User: What surface does this minibinder cover on its target, the endolytic peptidoglycan transglycosylase RlpA from Acetobacteraceae?

Target sequence: MNQAAAAERKAATQQQPQRAQQAKPQRGKASYYAPKFNGRRMANGRPFNPNANNAAHKTLPLGTTAQVTNLQNGRTAEVKVEDRGPFVPGRVIDVSPRTAEQLGMKREGTVPVEVRPLQVPDRDERVAAR

Starting binder: QSDYQAIQGEEELFEGYDSGDIELTSEMLMEVAENHEEAAQNVLEEGGSPEVAERYRRFAARAMRLAKKVAAREAQ

The predicted pose of the binder on its target:
């Protein structure tokens, strides 16, 4: 009984982690939200909070957590994809001002980054969050 | 940085829209079109490749066509 239950959990875990494990890191430019977006509704329906880890990404499922690395200084931060965009060529992610401070990018405004997906919500979690 | 990554991201956007995984409004698609047209103009003003600029303009036109279709649905 315990061995069969472990096999079922292993198969289910492999489906979720397999999607995250198969996602390639993305490289491009990052910028951060301007103050005019404070409190505006993101794609997931929630208000943008400049002091949280909200992020915008074109294609990652909403609810995805990802690690962002500033390639100029090596600093990292974890973000949650809750919005769509940016729709600017070469820009792969926009982060909150707090995340921009954590990444040491506030002065530059736009920096090269690597975005590595960590956890992708499964289909049931995405449907329930609606 | 990489033109390959920028193009790949935009193709993924339309693929996700076609499959239903990504919801896009006509306003978002208009933003895609405007930003790619601006990028094409910037490439030409900076003395860059006309081929790269034309790729941006083709993508902008594709986004605009889709924006019009989506806008028609939104008006219903």
């Amino acid at each position: 009984m315990n061995q069969a239950a472990a096999a079922e959990r292993k198969a289910a875990t492999q489906q979720q982690p397999q999607r995250a494990q198969q996602a390639k890191p993305q490289r491009g430019k990052a910028s951060y939200y301007a103050p005019k977006f404070n409190g505006r509704r993101m794609a997931n329906g929630r208000p943008f909070n400049p002091n949280a880890n909200n992020a915008a990404h074109k294609t990652l499922p909403l609810g995805t957590t990802a690690q962002v690395t500033n390639l100029q200084n090596g600093r990292t931060a974890e973000v949650k994809v809750e919005d769509r965009g940016p729709f600017v060529p070469g820009r792969v992610i926009d982060v909150s001002p707090r995340t921009a401070e954590q990444l040491g990018m506030k002065r530059e405004g736009t920096v090269p980054v690597e975005v590595r997906p960590l956890q992708v919500p499964d289909r049931d979690e995405r449907v329930a969050a609606r | 940085q990489s033109d390959y990554q920028a193009i790949q991201g935009e193709e993924e956007l339309f693929e996700g829209y076609d499959s239903g995984d990504i919801e896009l409004t006509s306003e978002m698609l208009m933003e895609v079109a405007e930003n790619h047209e601006e990028a094409a103009q910037n490439v030409l003003e900076e003395g860059g490749s006309p081929e790269v600029a034309e790729r941006y303009r083709r993508f902008a036109a594709r986004a605009m066509r889709l924006a019009k279709k989506v806008a028609a649905r939104e008006a219903q």

Reply: It covers mostly loops. Binder helix 1 runs past target K58 and T59 and reaches R27 on a strand, helix 2 lies along target F87, V88 and P89, and helix 3 also touches P89. All structures and binding outcomes here come from computation, not measurement. Each trial is compared with the parent, the best design up to that point.

User: What happens with L to I at position 24 and Y to N at position 56?

Reply: The pair is computed to be strongly unfavorable, with no reliable binding pose. In the parent, binder L24 grazes target F87 from a loop, and Y56 in helix 3 rests on target P89. Losing an aromatic ring against proline could be costly, but either replacement may be responsible.

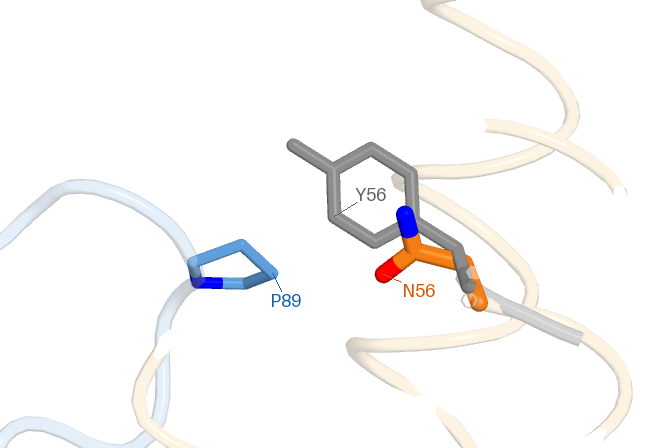
Y to N at position 56 is overlaid on the parent's pose near P89, with the old side chain gray, the new one orange and target residues blue. These views use one predicted model apiece and draw its polar contacts as dashes; the text follows the consensus of the predictions, so the two can differ.

User: And E to D at position 12 with E to Y at position 31?

Reply: This trial comes out far behind in the prediction, and its placement is uncertain. Binder E12 only brushes target Q26 and T59, while E31 lies against target F87. Aspartate shortens one side chain and tyrosine enlarges the other, and their effects cannot be separated.

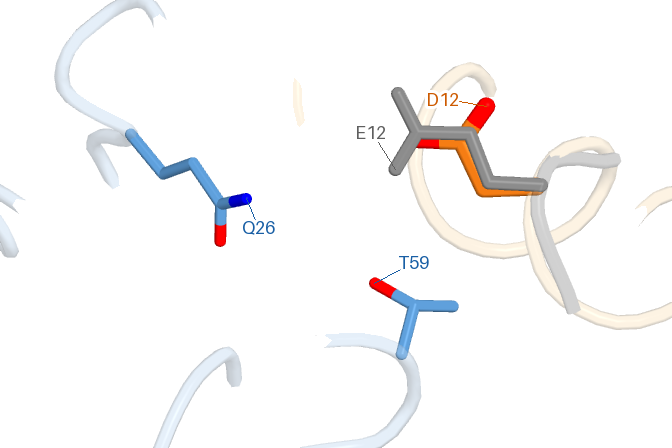
E to D at position 12 is overlaid on the parent's pose beside target Q26 and T59.

User: How about G to L at position 16?

Reply: It is computed to be about neutral, so the parent stays. The glycine in helix 1 has no lasting target contact, whereas leucine reaches target T59. Binder E10 also gains a salt bridge to target K58, but binder I22 loses its contact with T59. The gains and the loss may cancel.

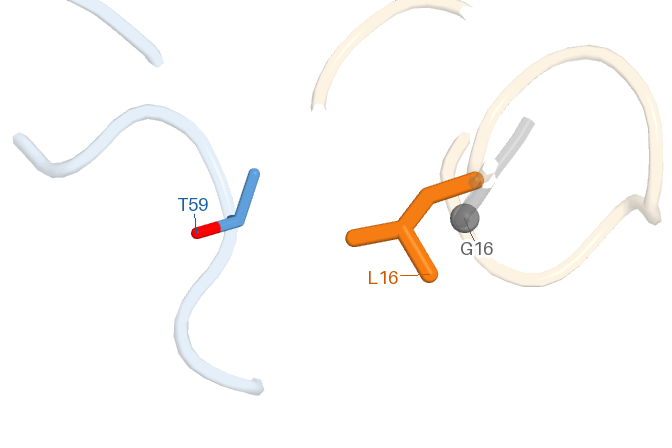
G to L at position 16 is shown with target T59.

User: What does V to L at position 32 do?

Reply: It comes out far behind in the prediction. Binder V32 presses against target F87 from helix 2, and with leucine no dependable pose emerges. Both are hydrophobic, so the likely problem is fit: the longer side chain may crowd the ring.

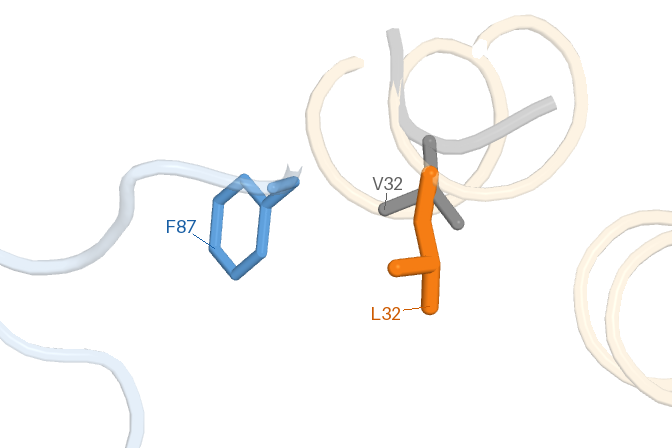
V to L at position 32 is shown with target F87.

User: What about E to K at position 10?

Reply: This replacement is computed to be highly unfavorable. Binder E10 lightly touches target K58 and P89, and the lysine variant has no clear placement. Putting a positive charge near K58 plausibly causes repulsion.

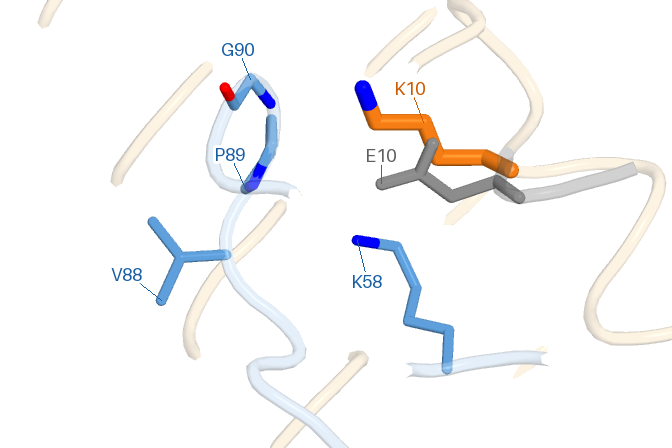
E to K at position 10 is overlaid on the parent's pose near target K58 and P89.

User: How does L to H at position 13 fare?

Reply: It comes out far behind in the prediction, without a trustworthy pose. Binder L13 nestles among target K58, T59 and F87. A flat, polar histidine probably matches their nonpolar portions less well than leucine does.

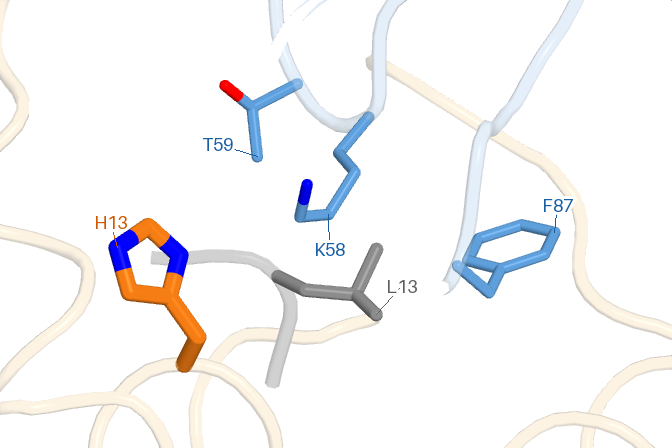
L to H at position 13 is overlaid on the parent's pose among target K58, T59 and F87.

User: And L to I at position 13?

Reply: That is computed to be unfavorable, though less severely than histidine. The pose is again uncertain. Isoleucine keeps leucine's size and hydrophobicity but branches closer to the backbone, suggesting that shape also matters against target K58, T59 and F87.

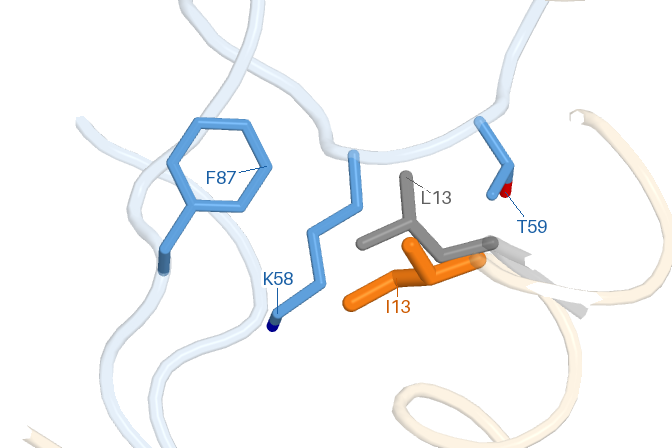
L to I at position 13 is shown with target K58, T59 and F87.

User: What comes of L to R at position 13 with H to Y at position 36?

Reply: Together they come out far behind in the prediction and give no reliable pose. Arginine swaps the leucine's snug hydrophobic contact for a positive charge near target K58. That fits the other losses at position 13, but tyrosine may also disturb the place where binder H36 meets target P89.

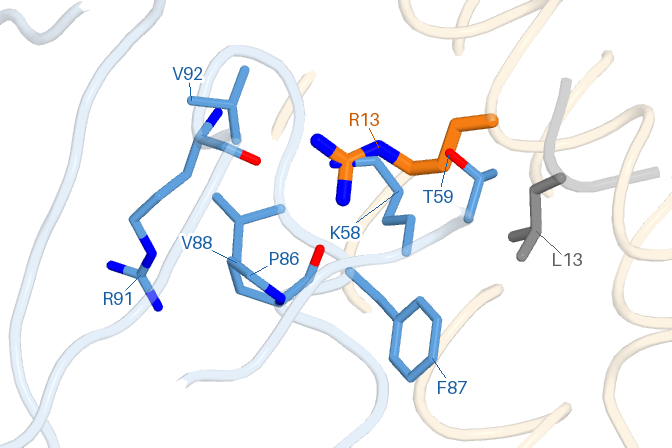
L to R at position 13 is overlaid on the parent's pose, with target K58, T59 and F87 among the neighbors.

User: What about E to R at position 10?

Reply: It is computed to be strongly unfavorable, with the binder's placement unresolved. Arginine, like lysine, replaces the glutamate's light contact near target K58 and P89 with a long, positive side chain. The matching outcomes support charge repulsion as an explanation.

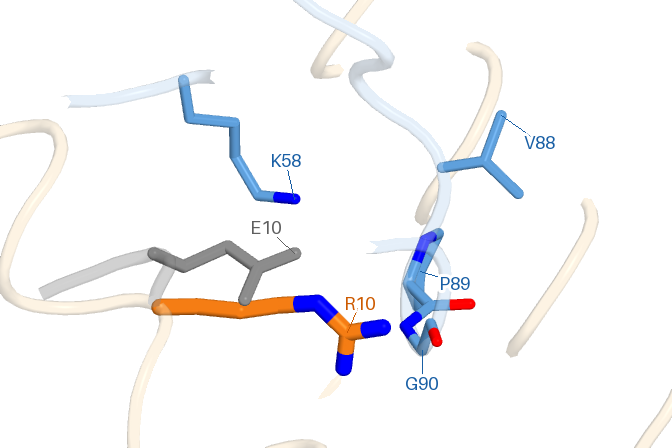
E to R at position 10 is overlaid on the parent's pose near target K58 and P89.

User: How do A to H at position 6 and E to Q at position 12 perform?

Reply: They come out behind in the prediction. Binder A6 skims target P89 and G90, while histidine makes a hydrogen bond to the G90 backbone. Binder Q12 keeps the faint contact with target T59 but loses the one with Q26. These contacts do not clearly explain the decline, and a new hydrogen bond evidently does not guarantee a gain.

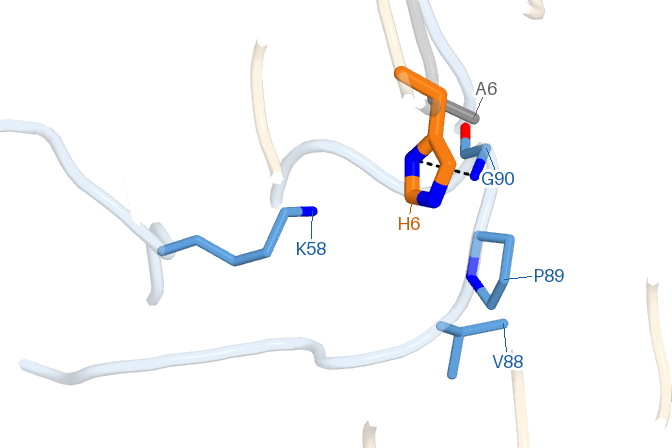
A to H at position 6 is shown near target P89 and G90.

User: What does E to Q at position 31 do?

Reply: It comes out ahead in the prediction and joins the parent. Glutamine lies against target F87 just as glutamate does, and binder E10 gains a salt bridge to target K58. A neutral amide may suit the aromatic neighbor better than a charged group. The bridge is a doubtful explanation alone, since it also appears in the neutral trial at position 16.

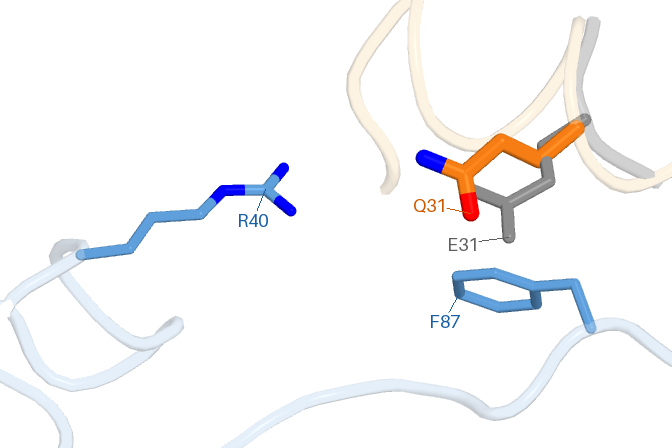
E to Q at position 31 is shown with target R40 and F87.

User: And G to E at position 9?

Reply: This replacement is computed to be favorable and is carried forward. The glycine hardly reaches target K58, whereas glutamate forms a salt bridge with it and a hydrogen bond to target Q26. An acid suits these partners, and replacing glycine may also steady helix 1. The pose shifts too, so the benefit may extend beyond those bonds.

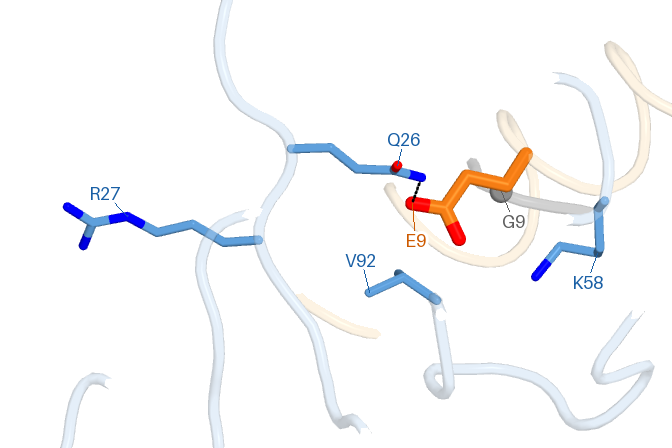
G to E at position 9 is shown with target Q26, R27, K58 and V92.

User: What about A to K at position 6 with I to E at position 22?

Reply: The trial comes out far behind in the prediction, leaving no dependable pose. In this parent, binder A6 sits against target P89, and I22 reaches from its loop to target T59 and R84. Both nonpolar contacts receive a charged residue, and either could be the trouble.

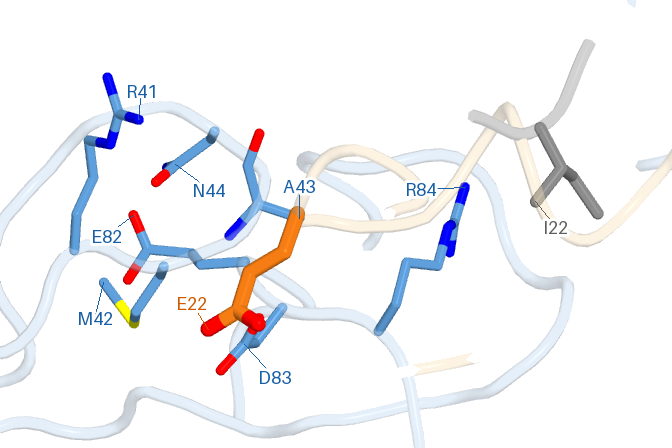
I to E at position 22 is overlaid on the parent's pose, with target E82, D83 and R84 among the neighbors.

User: How does Q to E at position 5 fare?

Reply: It comes out about level in the prediction and is not kept. Binder Q5 hydrogen-bonds to the backbone of target R27, while glutamate holds no lasting contact. Binder E9 meanwhile settles against target K58. Either that compensates or the lost bond contributes little.

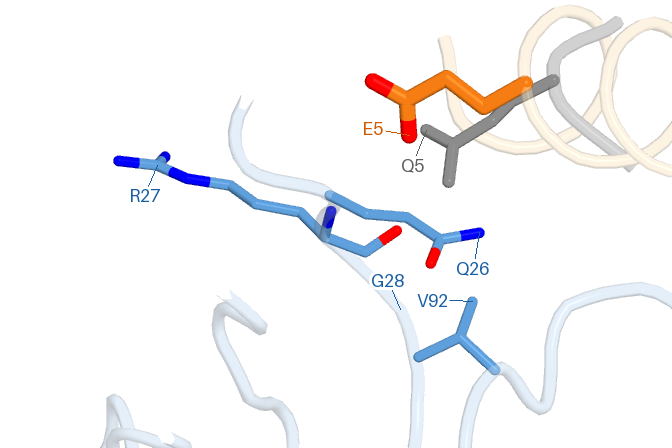
Q to E at position 5 is shown near target Q26, R27 and G28.

User: And L to F at position 29 with V to L at position 43?

Reply: The pair is computed to be favorable, and both enter the parent. Neither of these helix 2 positions has a persistent target contact before or after, so the interface contacts do not explain the gain. Larger hydrophobic side chains might improve the binder's own packing.

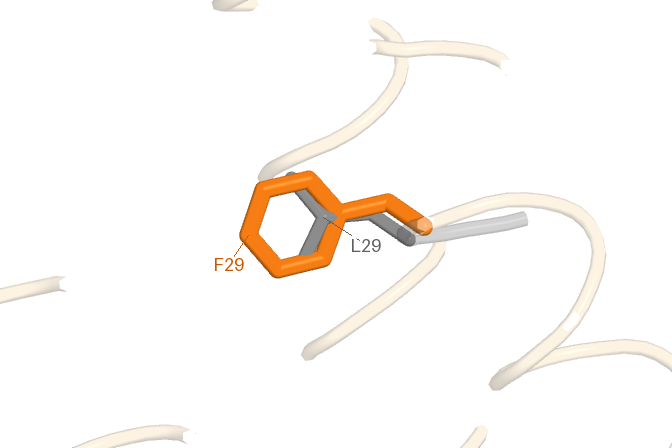
L to F at position 29 is shown, with no target residue close enough to draw.

User: What happens with E to D at position 12 and V to S at position 32?

Reply: They are computed to be highly unfavorable, and the pose becomes uncertain. Binder E12 now rests on target T59, and V32 on target F87. Aspartate has less reach, while serine removes hydrophobic surface from beside the ring. Aspartate also features in an earlier losing pair, but neither trial isolates it.

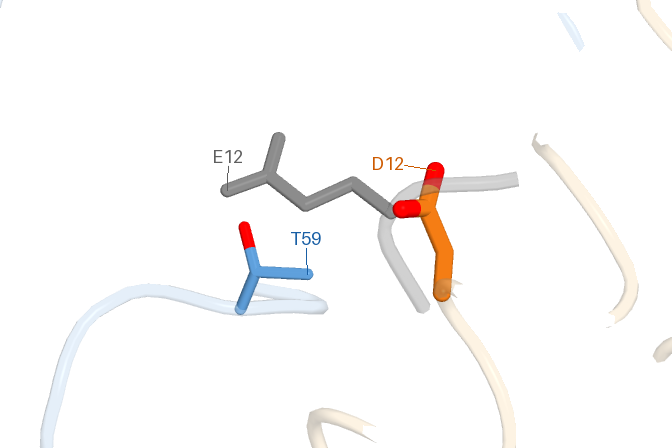
E to D at position 12 is overlaid on the parent's pose beside target T59.

User: How about L to N at position 24 with M to Y at position 28?

Reply: This combination comes out far behind in the prediction, with no clear placement. Binder L24 and M28 both lie against target R84 and F87 in the parent. Asparagine makes one contact polar, and tyrosine replaces a flexible chain with a bulky ring. Either could spoil the fit.

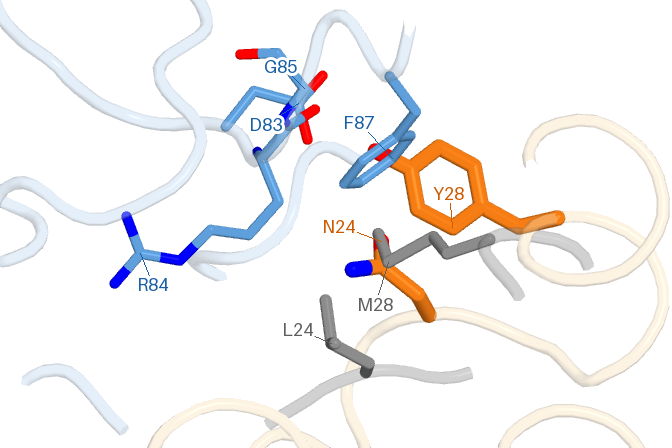
L to N at position 24 and M to Y at position 28 are overlaid on the parent's pose near target R84 and F87.

User: What does N to I at position 35 do?

Reply: It is computed to be strongly unfavorable and yields no reliable pose. Binder N35 fits against target F87 and V88 and hydrogen-bonds to the F87 backbone. Isoleucine's side chain cannot make that bond, which probably matters even in this hydrophobic neighborhood.

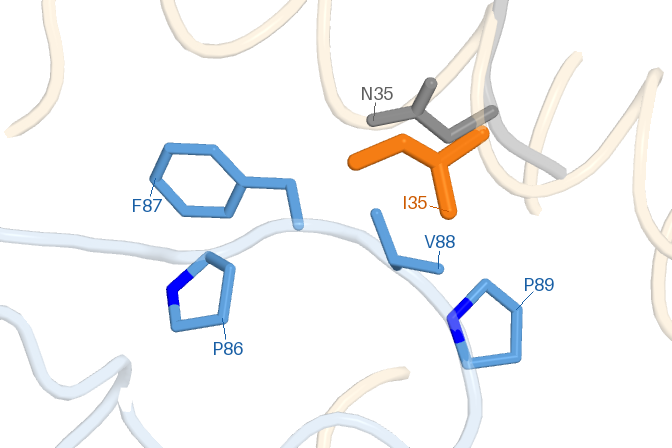
N to I at position 35 is overlaid on the parent's pose beside target F87, V88 and P89.

User: And E to T at position 10 with E to K at position 46?

Reply: The pair comes out ahead in the prediction and is kept. Binder E10 lies against target K58 and forms a salt bridge with it, while threonine has no lasting target contact. Binder E9 now rests against K58, and position 46 has no steady contact in either form. Neither replacement can be credited alone, but an acid at position 10 appears dispensable in this design, which has E9.

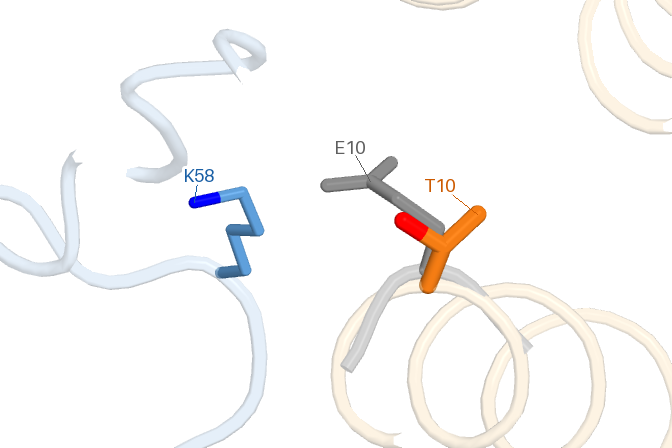
E to T at position 10 is shown with target K58.

User: Which design is best overall?

Reply: The design from that trial, which comes out far ahead of the start in the prediction and has a confidently modelled interface. It carries the replacements giving E9, T10, F29, Q31, L43 and K46.

Final binder: QSDYQAIQETEELFEGYDSGDIELTSEMFMQVAENHEEAAQNLLEKGGSPEVAERYRRFAARAMRLAKKVAAREAQ

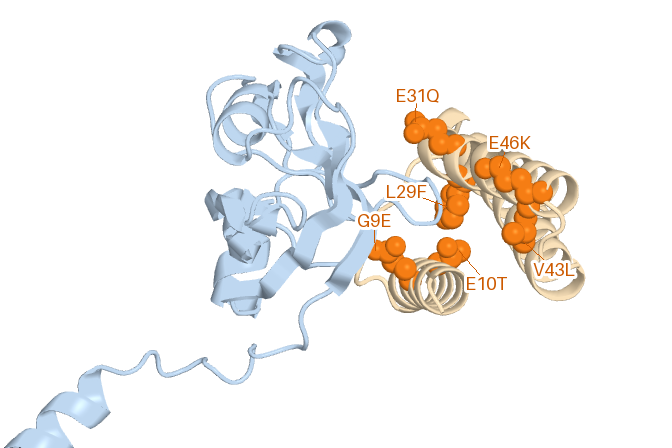
The final complex is shown with the target pale blue, the binder pale orange and the side chains that differ from the start as orange spheres.

User: What does this target want from a binder?

Reply: The predictions favor a close-fitting, largely hydrophobic surround for target F87, built from binder L13, L24, M28 and V32, with a neutral Q31 alongside and N35 bonding to the target backbone. Leucine at 13 and valine at 32 are preferred even over close relatives.

Around target K58 and Q26, they favor an acid at binder position 9 and disfavor lysine or arginine at 10, where a neutral threonine is accommodated. Binder I22 covers target T59 and R84, while A6, H36, A39 and Y56 cover target P89, though the evidence for these comes only from contacts and paired replacements. The bond from binder Q5 to target R27 appears optional.

Overall, the predictions favor preserving the fit around F87 and pairing K58 with a negative charge, while avoiding reshaped hydrophobic contacts, positive charge beside K58 and loss of the amide at position 35.